Client: What is the target, and where does the binder sit?

Consultant: It is a thioesterase domain-containing protein from Gammaproteobacteria, possibly just one domain of it. The site combines helices, strands and loops, and a 94-residue minibinder meets it mainly with its own strands. Structures and binding changes alike are computed, reflecting how a model rates each variant's interface, and none is measured.

Client: Here is the target: MTGERTVESVNGYQGKNLLKTLGIEMVELSEKYAEAKMPVTEALQQTMGYLHGGATIALAETVGGIGSFAILPLDEACVGMQISASHLSSASIGDTVIAKADLLHKGRRSHVWDVNIYSEKSGKLISTIKVTNAIVPIQKARPQKED

And the starting design: MSFAEQLAALRRAMAEIEAAEAVQLLLLGENELLLKYRTPDGEDKQLFMRANGPDNTPEDRAAFRRAVRELREKLARLARERPGLPIQVYDFNN

Predicted structure:
Amino acid sequence: MTGERTVESVNGYQGKNLLKTLGIEMVELSEKYAEAKMPVTEALQQTMGYLHGGATIALAETVGGIGSFAILPLDEACVGMQISASHLSSASIGDTVIAKADLLHKGRRSHVWDVNIYSEKSGKLISTIKVTNAIVPIQKARPQKED
Amino acid sequence: MSFAEQLAALRRAMAEIEAAEAVQLLLLGENELLLKYRTPDGEDKQLFMRANGPDNTPEDRAAFRRAVRELREKLARLARERPGLPIQVYDFNN
């Protein structure tokens, strides 16, 4: 996998445009912060009728990935490396969840985002998620590796 | 920054990318974009623009979509005219 296909690889891995499928809208992008919102639709429910924990993981990965992309130089890309999630409360169908991502580490080879996801209706913390992105050069930057 | 100011900034960026050394466009939704480019002096510039904020109107969203269409047409032309120019478009809507 190479950096020049990061967006297409993510879409191909997920089989379709996951951001649009989940209804994710970015609210803010800055040097150290990214924020997005996602409606809790019937398509995102788990068997008990609440927001699926896996949907919060997808939201967090999206926000963290876009957050890293926004701050990277043009000759670098990121790929998801690790996600760790704790699901702390439920959100009901009809709610909206707000993902607030704070950049904890901006290294040469990695970014770490702390993503906290809240119910808009209740204000409760639904999930807290750490997203680690690996920073790689765009493919063209590797001419000497073969020699 | 108002939508009118964002649109003016986008138009200035569209003029600057004629001579750019690299361009990346992220379509972050139907009403959001991030445009990144490198000027001939080697300066990296970027513009985040949205038309889906609480103060944006349906007219703003229509203007945004027209501007995105114009930008994509310009990038397609640049790709044909300057085949060595790195141009990347990531469309999260499709």
């Amino acid at each position: 996998m190479t950096g020049e296909r990061t967006v297409e690889s993510v879409n191909g891995y997920q089989g379709k445009n996951l951001l649009k499928t989940l209804g994710i809208e970015m609210v803010e992008l800055s040097e150290k912060y990214a924020e997005a919102k996602m409606p809790v639709t019937e398509a995102l429910q788990q068997t008990m009728g609440y927001l699926h924990g896996g949907a919060t993981i997808a939201l967090a990965e999206t926000v963290g990935g876009i957050g890293s992309f926004a701050i990277l130089p043009l000759d670098e890309a990121c790929v998801g490396m690790q996600i760790s999630a704790s699901h702390l409360s439920s959100a009901s169908i009809g709610d909206t969840v707000i993902a607030k991502a704070d950049l904890l580490h901006k290294g040469r080879r990695s970014h770490v985002w702390d993503v906290n996801i809240y119910s808009e209706k209740s204000g409760k913390l639904i999930s807290t998620i750490k997203v680690t992105n690996a920073i790689v050069p765009i493919q063209k930057a590797r001419p000497q590796k073969e020699d | 920054m108002s939508f009118a100011e964002q649109l003016a900034a986008l138009r200035r960026a569209m003029a600057e990318i004629e001579a750019a050394e690299a361009v990346q466009l992220l379509l972050l939704g139907e009403n959001e974009l991030l445009l990144k480019y490198r000027t001939p002096d080697g300066e990296d510039k970027q513009l985040f623009m949205r038309a889906n904020g609480p103060d944006n109107t349906p007219e703003d969203r229509a203007a945004f979509r027209r501007a995105v269409r114009e930008l994509r047409e310009k990038l397609a032309r640049l790709a044909r005219e300057r085949p060595g120019l790195p141009i990347q478009v990531y469309d999260f809507n499709n």

The first trial mutates binder Leu28 to Gln, Lys36 to Arg, Tyr90 to Ile and Asn94 to Tyr. What happens?

Consultant: The modelled interface deteriorates sharply, leaving no reliable pose. Originally, Leu28 packs against target Ile66, Tyr90 against Phe69, and Lys36 hydrogen-bonds to the backbone of target Phe69 and Leu72. Asn94 only grazes target Asn17. Several contacts are at stake, so no single mutation can be blamed. The start remains the working design.

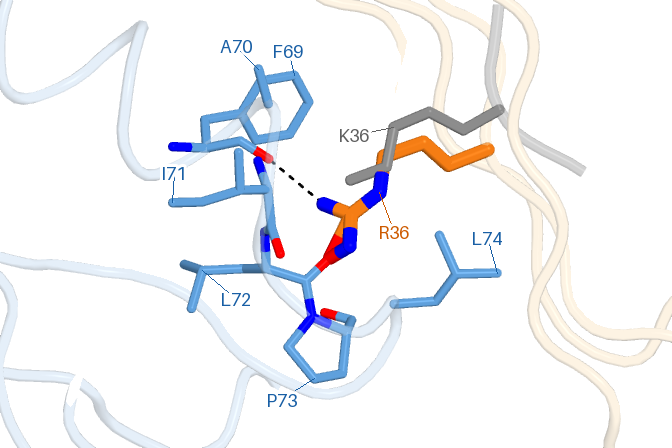
Lys36 to Arg near target Phe69, Leu72 and Leu74, with the old side chain gray, the new orange and target residues blue. In every panel, a dashed line is a polar contact in that particular model; the text counts only contacts that most of the models share.

Client: What about Leu28 to Phe with Phe92 to Tyr?

Consultant: Predicted binding is about the same, so neither is kept. Phe28 adds target Met26 to its Ile66 contact, while Tyr92 loses the packing on target Leu19 and only brushes Asn17 and Lys20.

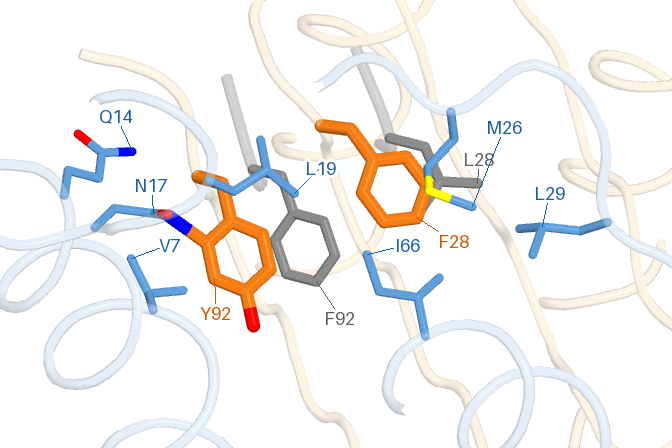
Leu28 to Phe and Phe92 to Tyr, with target Asn17, Leu19, Met26 and Ile66.

Client: And Leu34 to Phe with Lys36 to Met?

Consultant: That pair is predicted to bind far worse, with no dependable placement. Leu34 rests on target Ala70, where a ring may crowd. Methionine also lacks the amino group lysine offers to the target backbone. Either could be responsible.

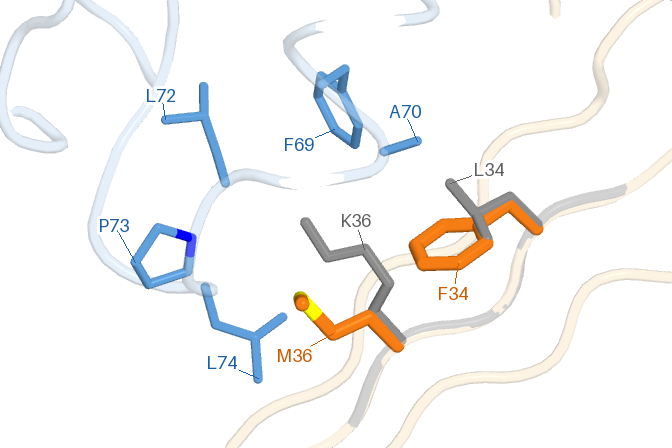
Leu34 to Phe and Lys36 to Met, overlaid on the earlier pose beside target Phe69, Ala70 and Leu72.

Client: How do Asp44 to Pro and Phe48 to Val fare?

Consultant: The modelled interface deteriorates greatly, and the pose becomes uncertain. Asp44 hardly reaches target Leu74, but proline can disrupt a strand. Valine may also be too short to replace Phe48 against target Leu29.

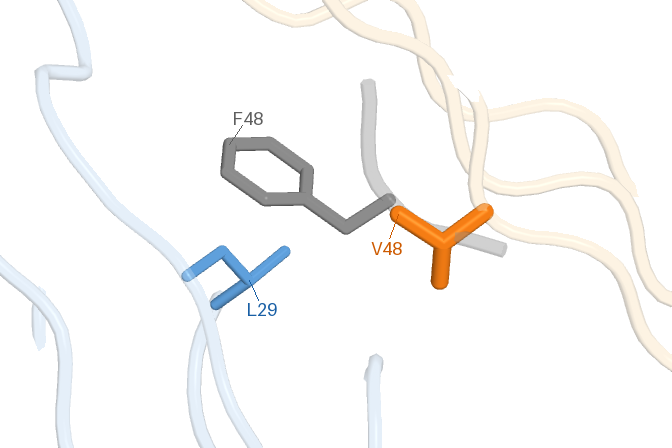
Phe48 to Val beside target Leu29.

Client: What does Leu28 to Tyr do alone?

Consultant: It leaves the modelled interface about level and is not adopted. Like phenylalanine, tyrosine covers target Met26 and Ile66. Elsewhere, binder Asn52 gains a hydrogen bond to target Glu25, and binder Arg72 a salt bridge to target Glu8. Extra contacts need not bring an advantage.

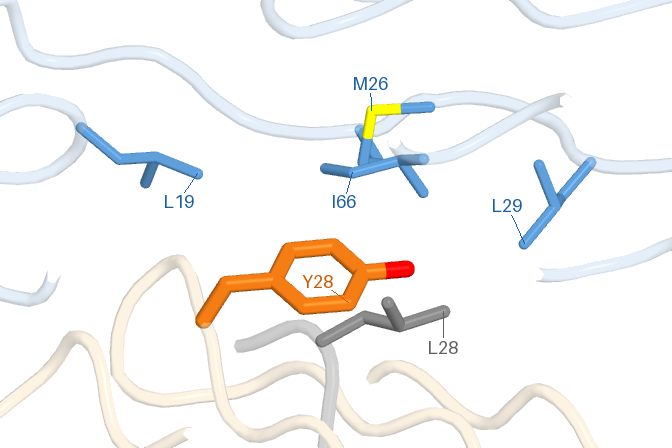
Leu28 to Tyr among target Leu19, Met26, Leu29 and Ile66.

Client: Next come Leu26 to Phe, Leu34 to Trp, Phe48 to Met and Asn93 to Thr.

Consultant: This variant is predicted to bind worse, and its position is unclear. The first three mutations reshape hydrophobic contacts with target Phe69, Ala70 and Leu29, respectively, which may spoil the fit. Asn93 has only a marginal contact with target Lys20.

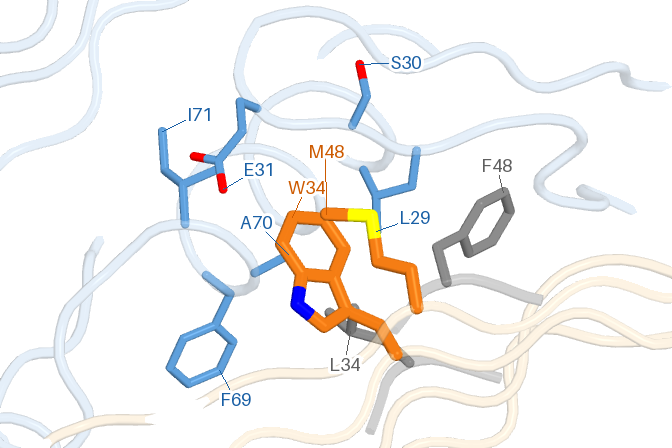
Leu34 to Trp and Phe48 to Met near target Leu29, Phe69 and Ala70.

Client: What about Glu32 to Arg?

Consultant: The modelled interface deteriorates, with no trustworthy pose. Glu32 packs on target Met26 and hydrogen-bonds to its backbone. Arginine's side chain donates hydrogen bonds where glutamate's accepts them, so it probably cannot fill that role.

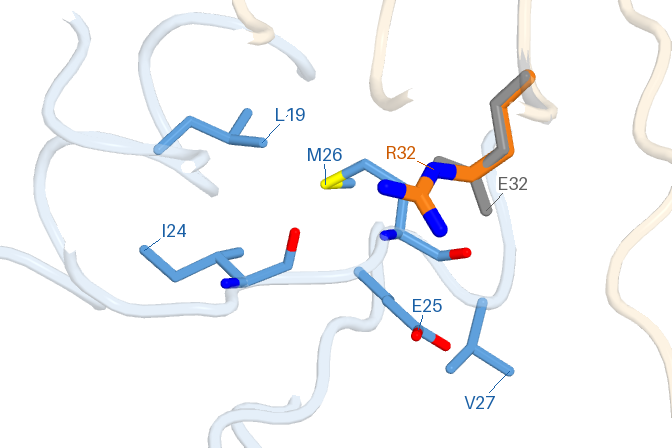
Glu32 to Arg, overlaid on the earlier pose near target Glu25, Met26 and Val27.

Client: And Gln46 to Ile with Gln88 to Arg?

Consultant: Together they are predicted to bind better, and this becomes the working design. Both glutamines make only glancing contact, whereas Ile46 packs on target Ala70 and Arg88 on target Ile138. The pose shifts, bringing binder Leu34 against target Phe69 and binder Phe92 against target Asn17. Fuller packing plausibly helps, though the credit cannot be divided.

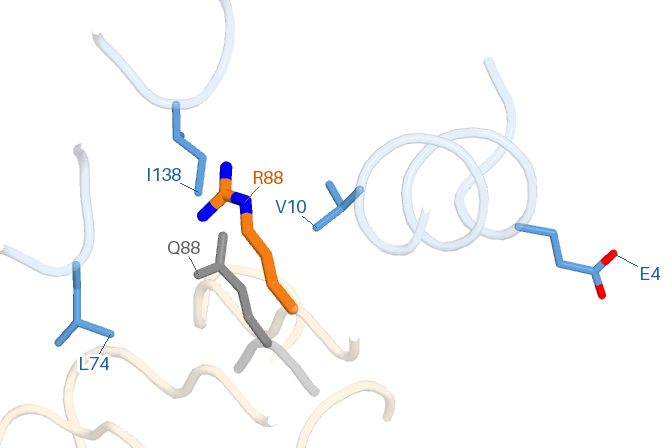
Gln88 to Arg with target Val10, Leu74 and Ile138.

Client: On that background, how do Leu26 to Thr and Arg38 to Phe perform?

Consultant: Predicted binding is much worse, and no pose is convincing. Threonine is shorter and more polar than leucine, so it may cover target Phe69 poorly. Arg38 only skims target Leu74, but its replacement could also contribute.

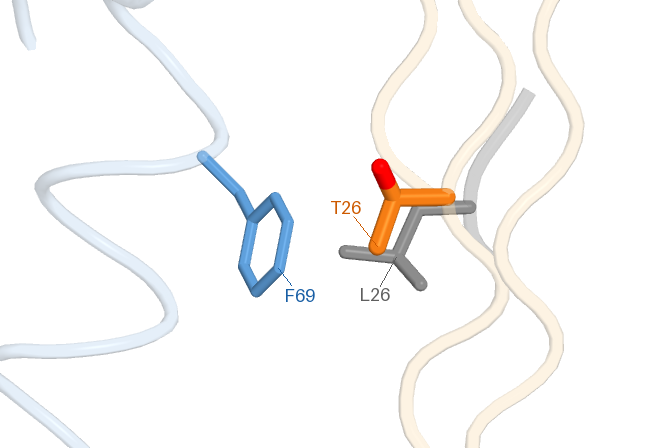
Leu26 to Thr beside target Phe69.

Client: What about Leu26 to Phe with Leu34 to Arg?

Consultant: The modelled interface deteriorates severely, without a credible pose. Leu34 now sits against target Leu29, Phe69 and Ala70, a nonpolar patch likely to resist a charge. Phenylalanine at 26 may also crowd target Phe69.

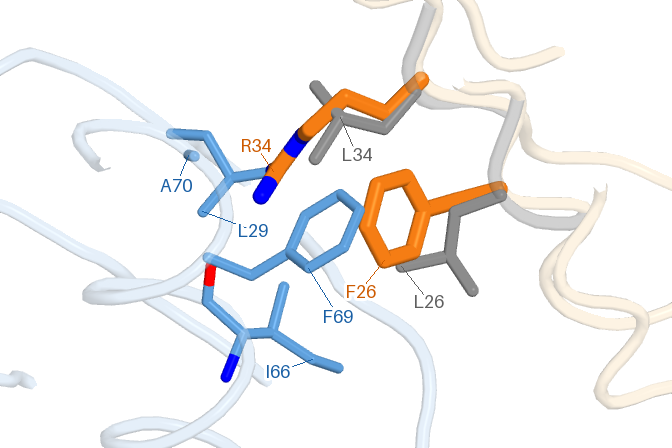
Leu26 to Phe and Leu34 to Arg, overlaid on the earlier pose near target Leu29, Phe69 and Ala70.

Client: And Glu32 to Ile?

Consultant: It is predicted to bind worse. Isoleucine removes a like-charge pairing with target Glu25, but loses the hydrogen bond to the Met26 backbone and only grazes Met26 and Val27. Target Met26 also gains contact with binder Leu28 while losing binder Phe48. Together with the arginine result, this suggests glutamate's hydrogen bond and packing outweigh the repulsion.

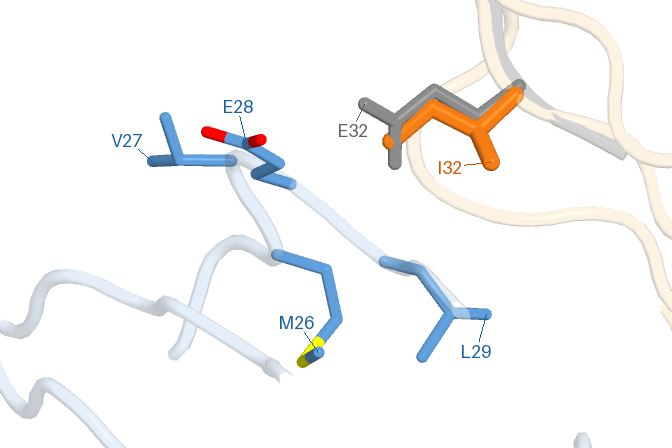
Glu32 to Ile near target Met26 and Val27, with the old binder overlaid on the new pose.

Client: What does Phe92 to Leu do?

Consultant: The modelled interface is essentially unchanged, so the working design stands. Both residues pack on target Asn17 and hydrogen-bond to it through their backbone. The ring appears dispensable.

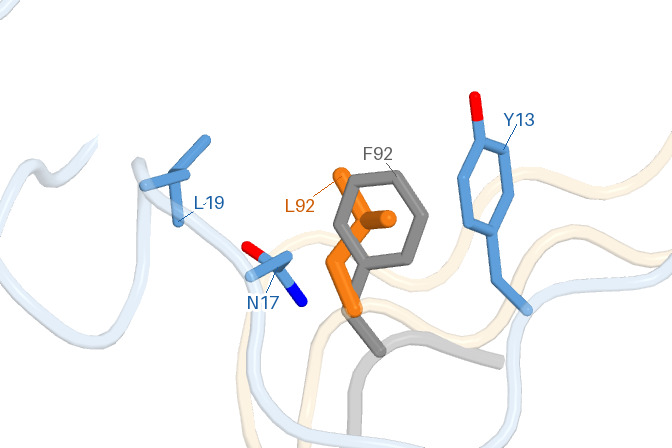
Phe92 to Leu with target Tyr13, Asn17 and Leu19.

Client: And Leu34 to Ile?

Consultant: The modelled interface improves, and Ile34 is carried forward. It keeps target Leu29 and Phe69 but gives up Ala70, so the contacts do not explain the gain. Isoleucine's branching suits strands, which may help.

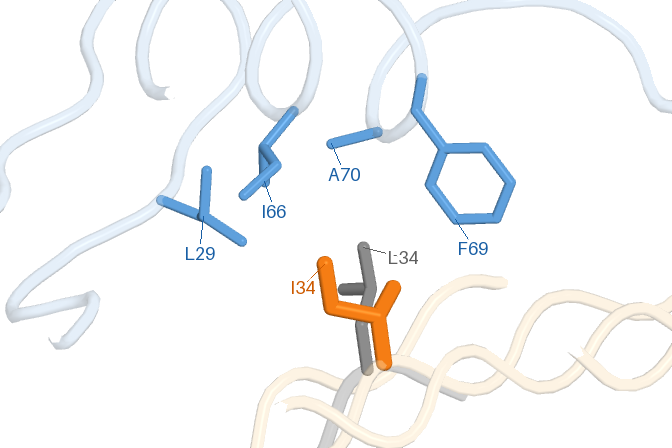
Leu34 to Ile among target Leu29, Ile66, Phe69 and Ala70.

Client: How about Leu26 to Val with Leu28 to Tyr?

Consultant: That combination is predicted to bind far worse. Val26 still touches target Phe69, but binder Ile34 and Lys36 stop packing on it. Tyr28 keeps target Met26 and loses Ile66, and binder Gln24 loses a hydrogen bond to the target Leu74 backbone. Tyr28 alone is neutral on the starting design, so suspicion falls on valine or the pairing.

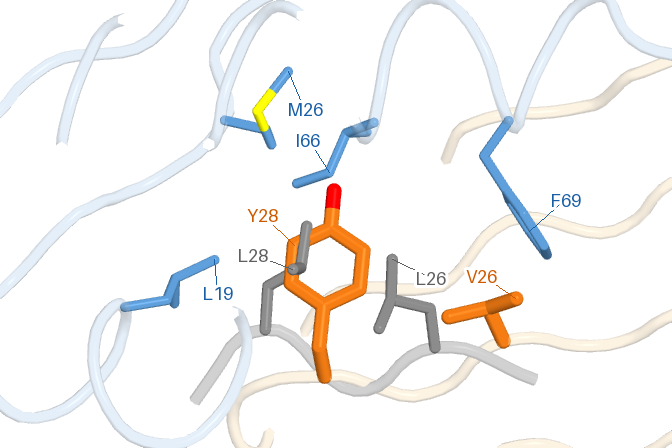
Leu26 to Val and Leu28 to Tyr near target Met26, Ile66 and Phe69.

Client: What about Pro40 to Ala, Pro58 to Glu, Phe92 to Leu and Asn93 to Thr?

Consultant: Predicted binding is better, and all four enter the working design. Leu92 packs on target Tyr13 as well as Asn17. Residue 93 goes from brushing target Lys20 to hydrogen-bonding with it through its own backbone, and binder Tyr90 gains target Gly12. Positions 40 and 58 have no lasting target contact before or after. Since Leu92 alone is neutral on an earlier design, the gain probably involves the others.

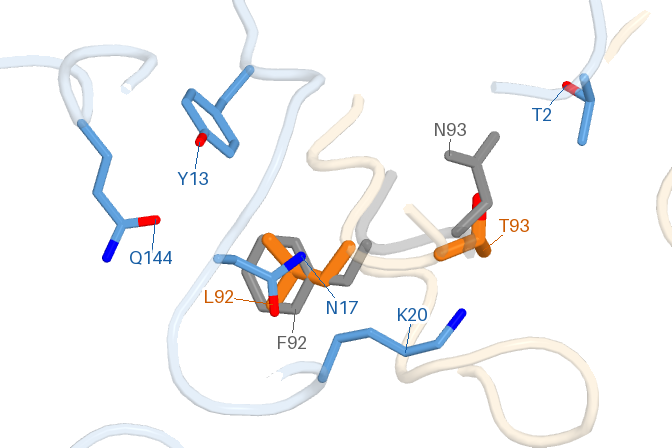
Phe92 to Leu and Asn93 to Thr with target Tyr13, Asn17 and Lys20.

Client: And Asp44 to Glu with Asn56 to Ser?

Consultant: The modelled interface improves, and both are kept. Aspartate scarcely reaches target Pro73 and Leu74, while the longer glutamate packs on both and hydrogen-bonds to the Leu74 backbone. Binder Glu30 gains a salt bridge with target Lys20, though binder Ala22 leaves target Leu74. Residue 56 has no consistent target contact either way, so Glu44's reach is the likelier cause, although it is not isolated.

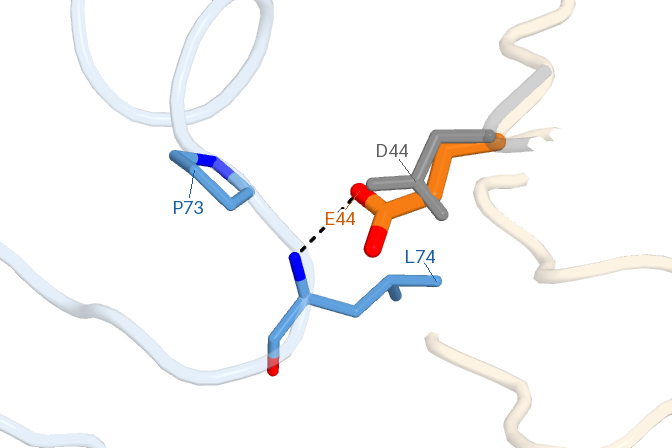
Asp44 to Glu beside target Pro73 and Leu74.

Client: Which design is best overall?

Consultant: This last one, which is predicted to bind far better than the start and has a confidently modelled interface: MSFAEQLAALRRAMAEIEAAEAVQLLLLGENELILKYRTADGEEKILFMRANGPDSTEEDRAAFRRAVRELREKLARLARERPGLPIRVYDLTN

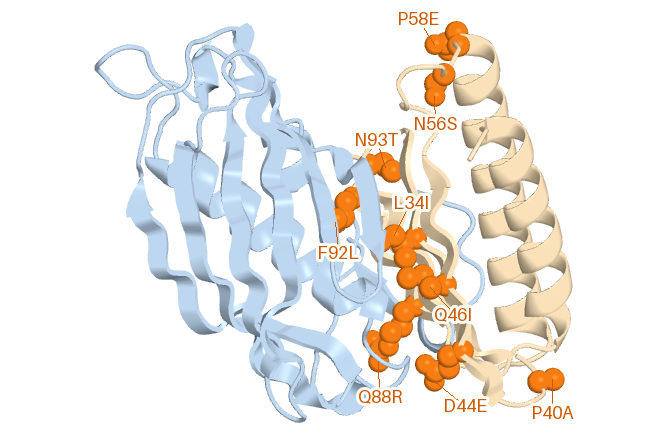
The final complex, with the target pale blue, the binder pale orange and side chains differing from the start as orange spheres.

Client: So what does this target want?

Consultant: The predictions favor a hydrophobic center, with binder Leu26, Leu28, Ile34, Ile46 and Phe48 covering target Met26, Leu29, Ile66, Phe69 and Ala70. Around it, they favor polar side chains that reach the target backbone: Glu32 to Met26, Lys36 to Phe69 and Leu72, and Gln24 and Glu44 to Leu74. At the edge, binder Arg88 packs on target Ile138, binder Val89 and Asp91 pair backbone to backbone with target Tyr13, and binder Leu92 and Thr93 engage target Asn17 and Lys20.

Rings at binder positions 28 and 92 bring no clear predicted benefit. The predictions argue against replacing Glu32 with arginine or isoleucine. More tentatively, because these mutations come only in combinations, they discourage replacing Leu26, Lys36 or Phe48, putting proline at 44, or placing a ring or charge at 34.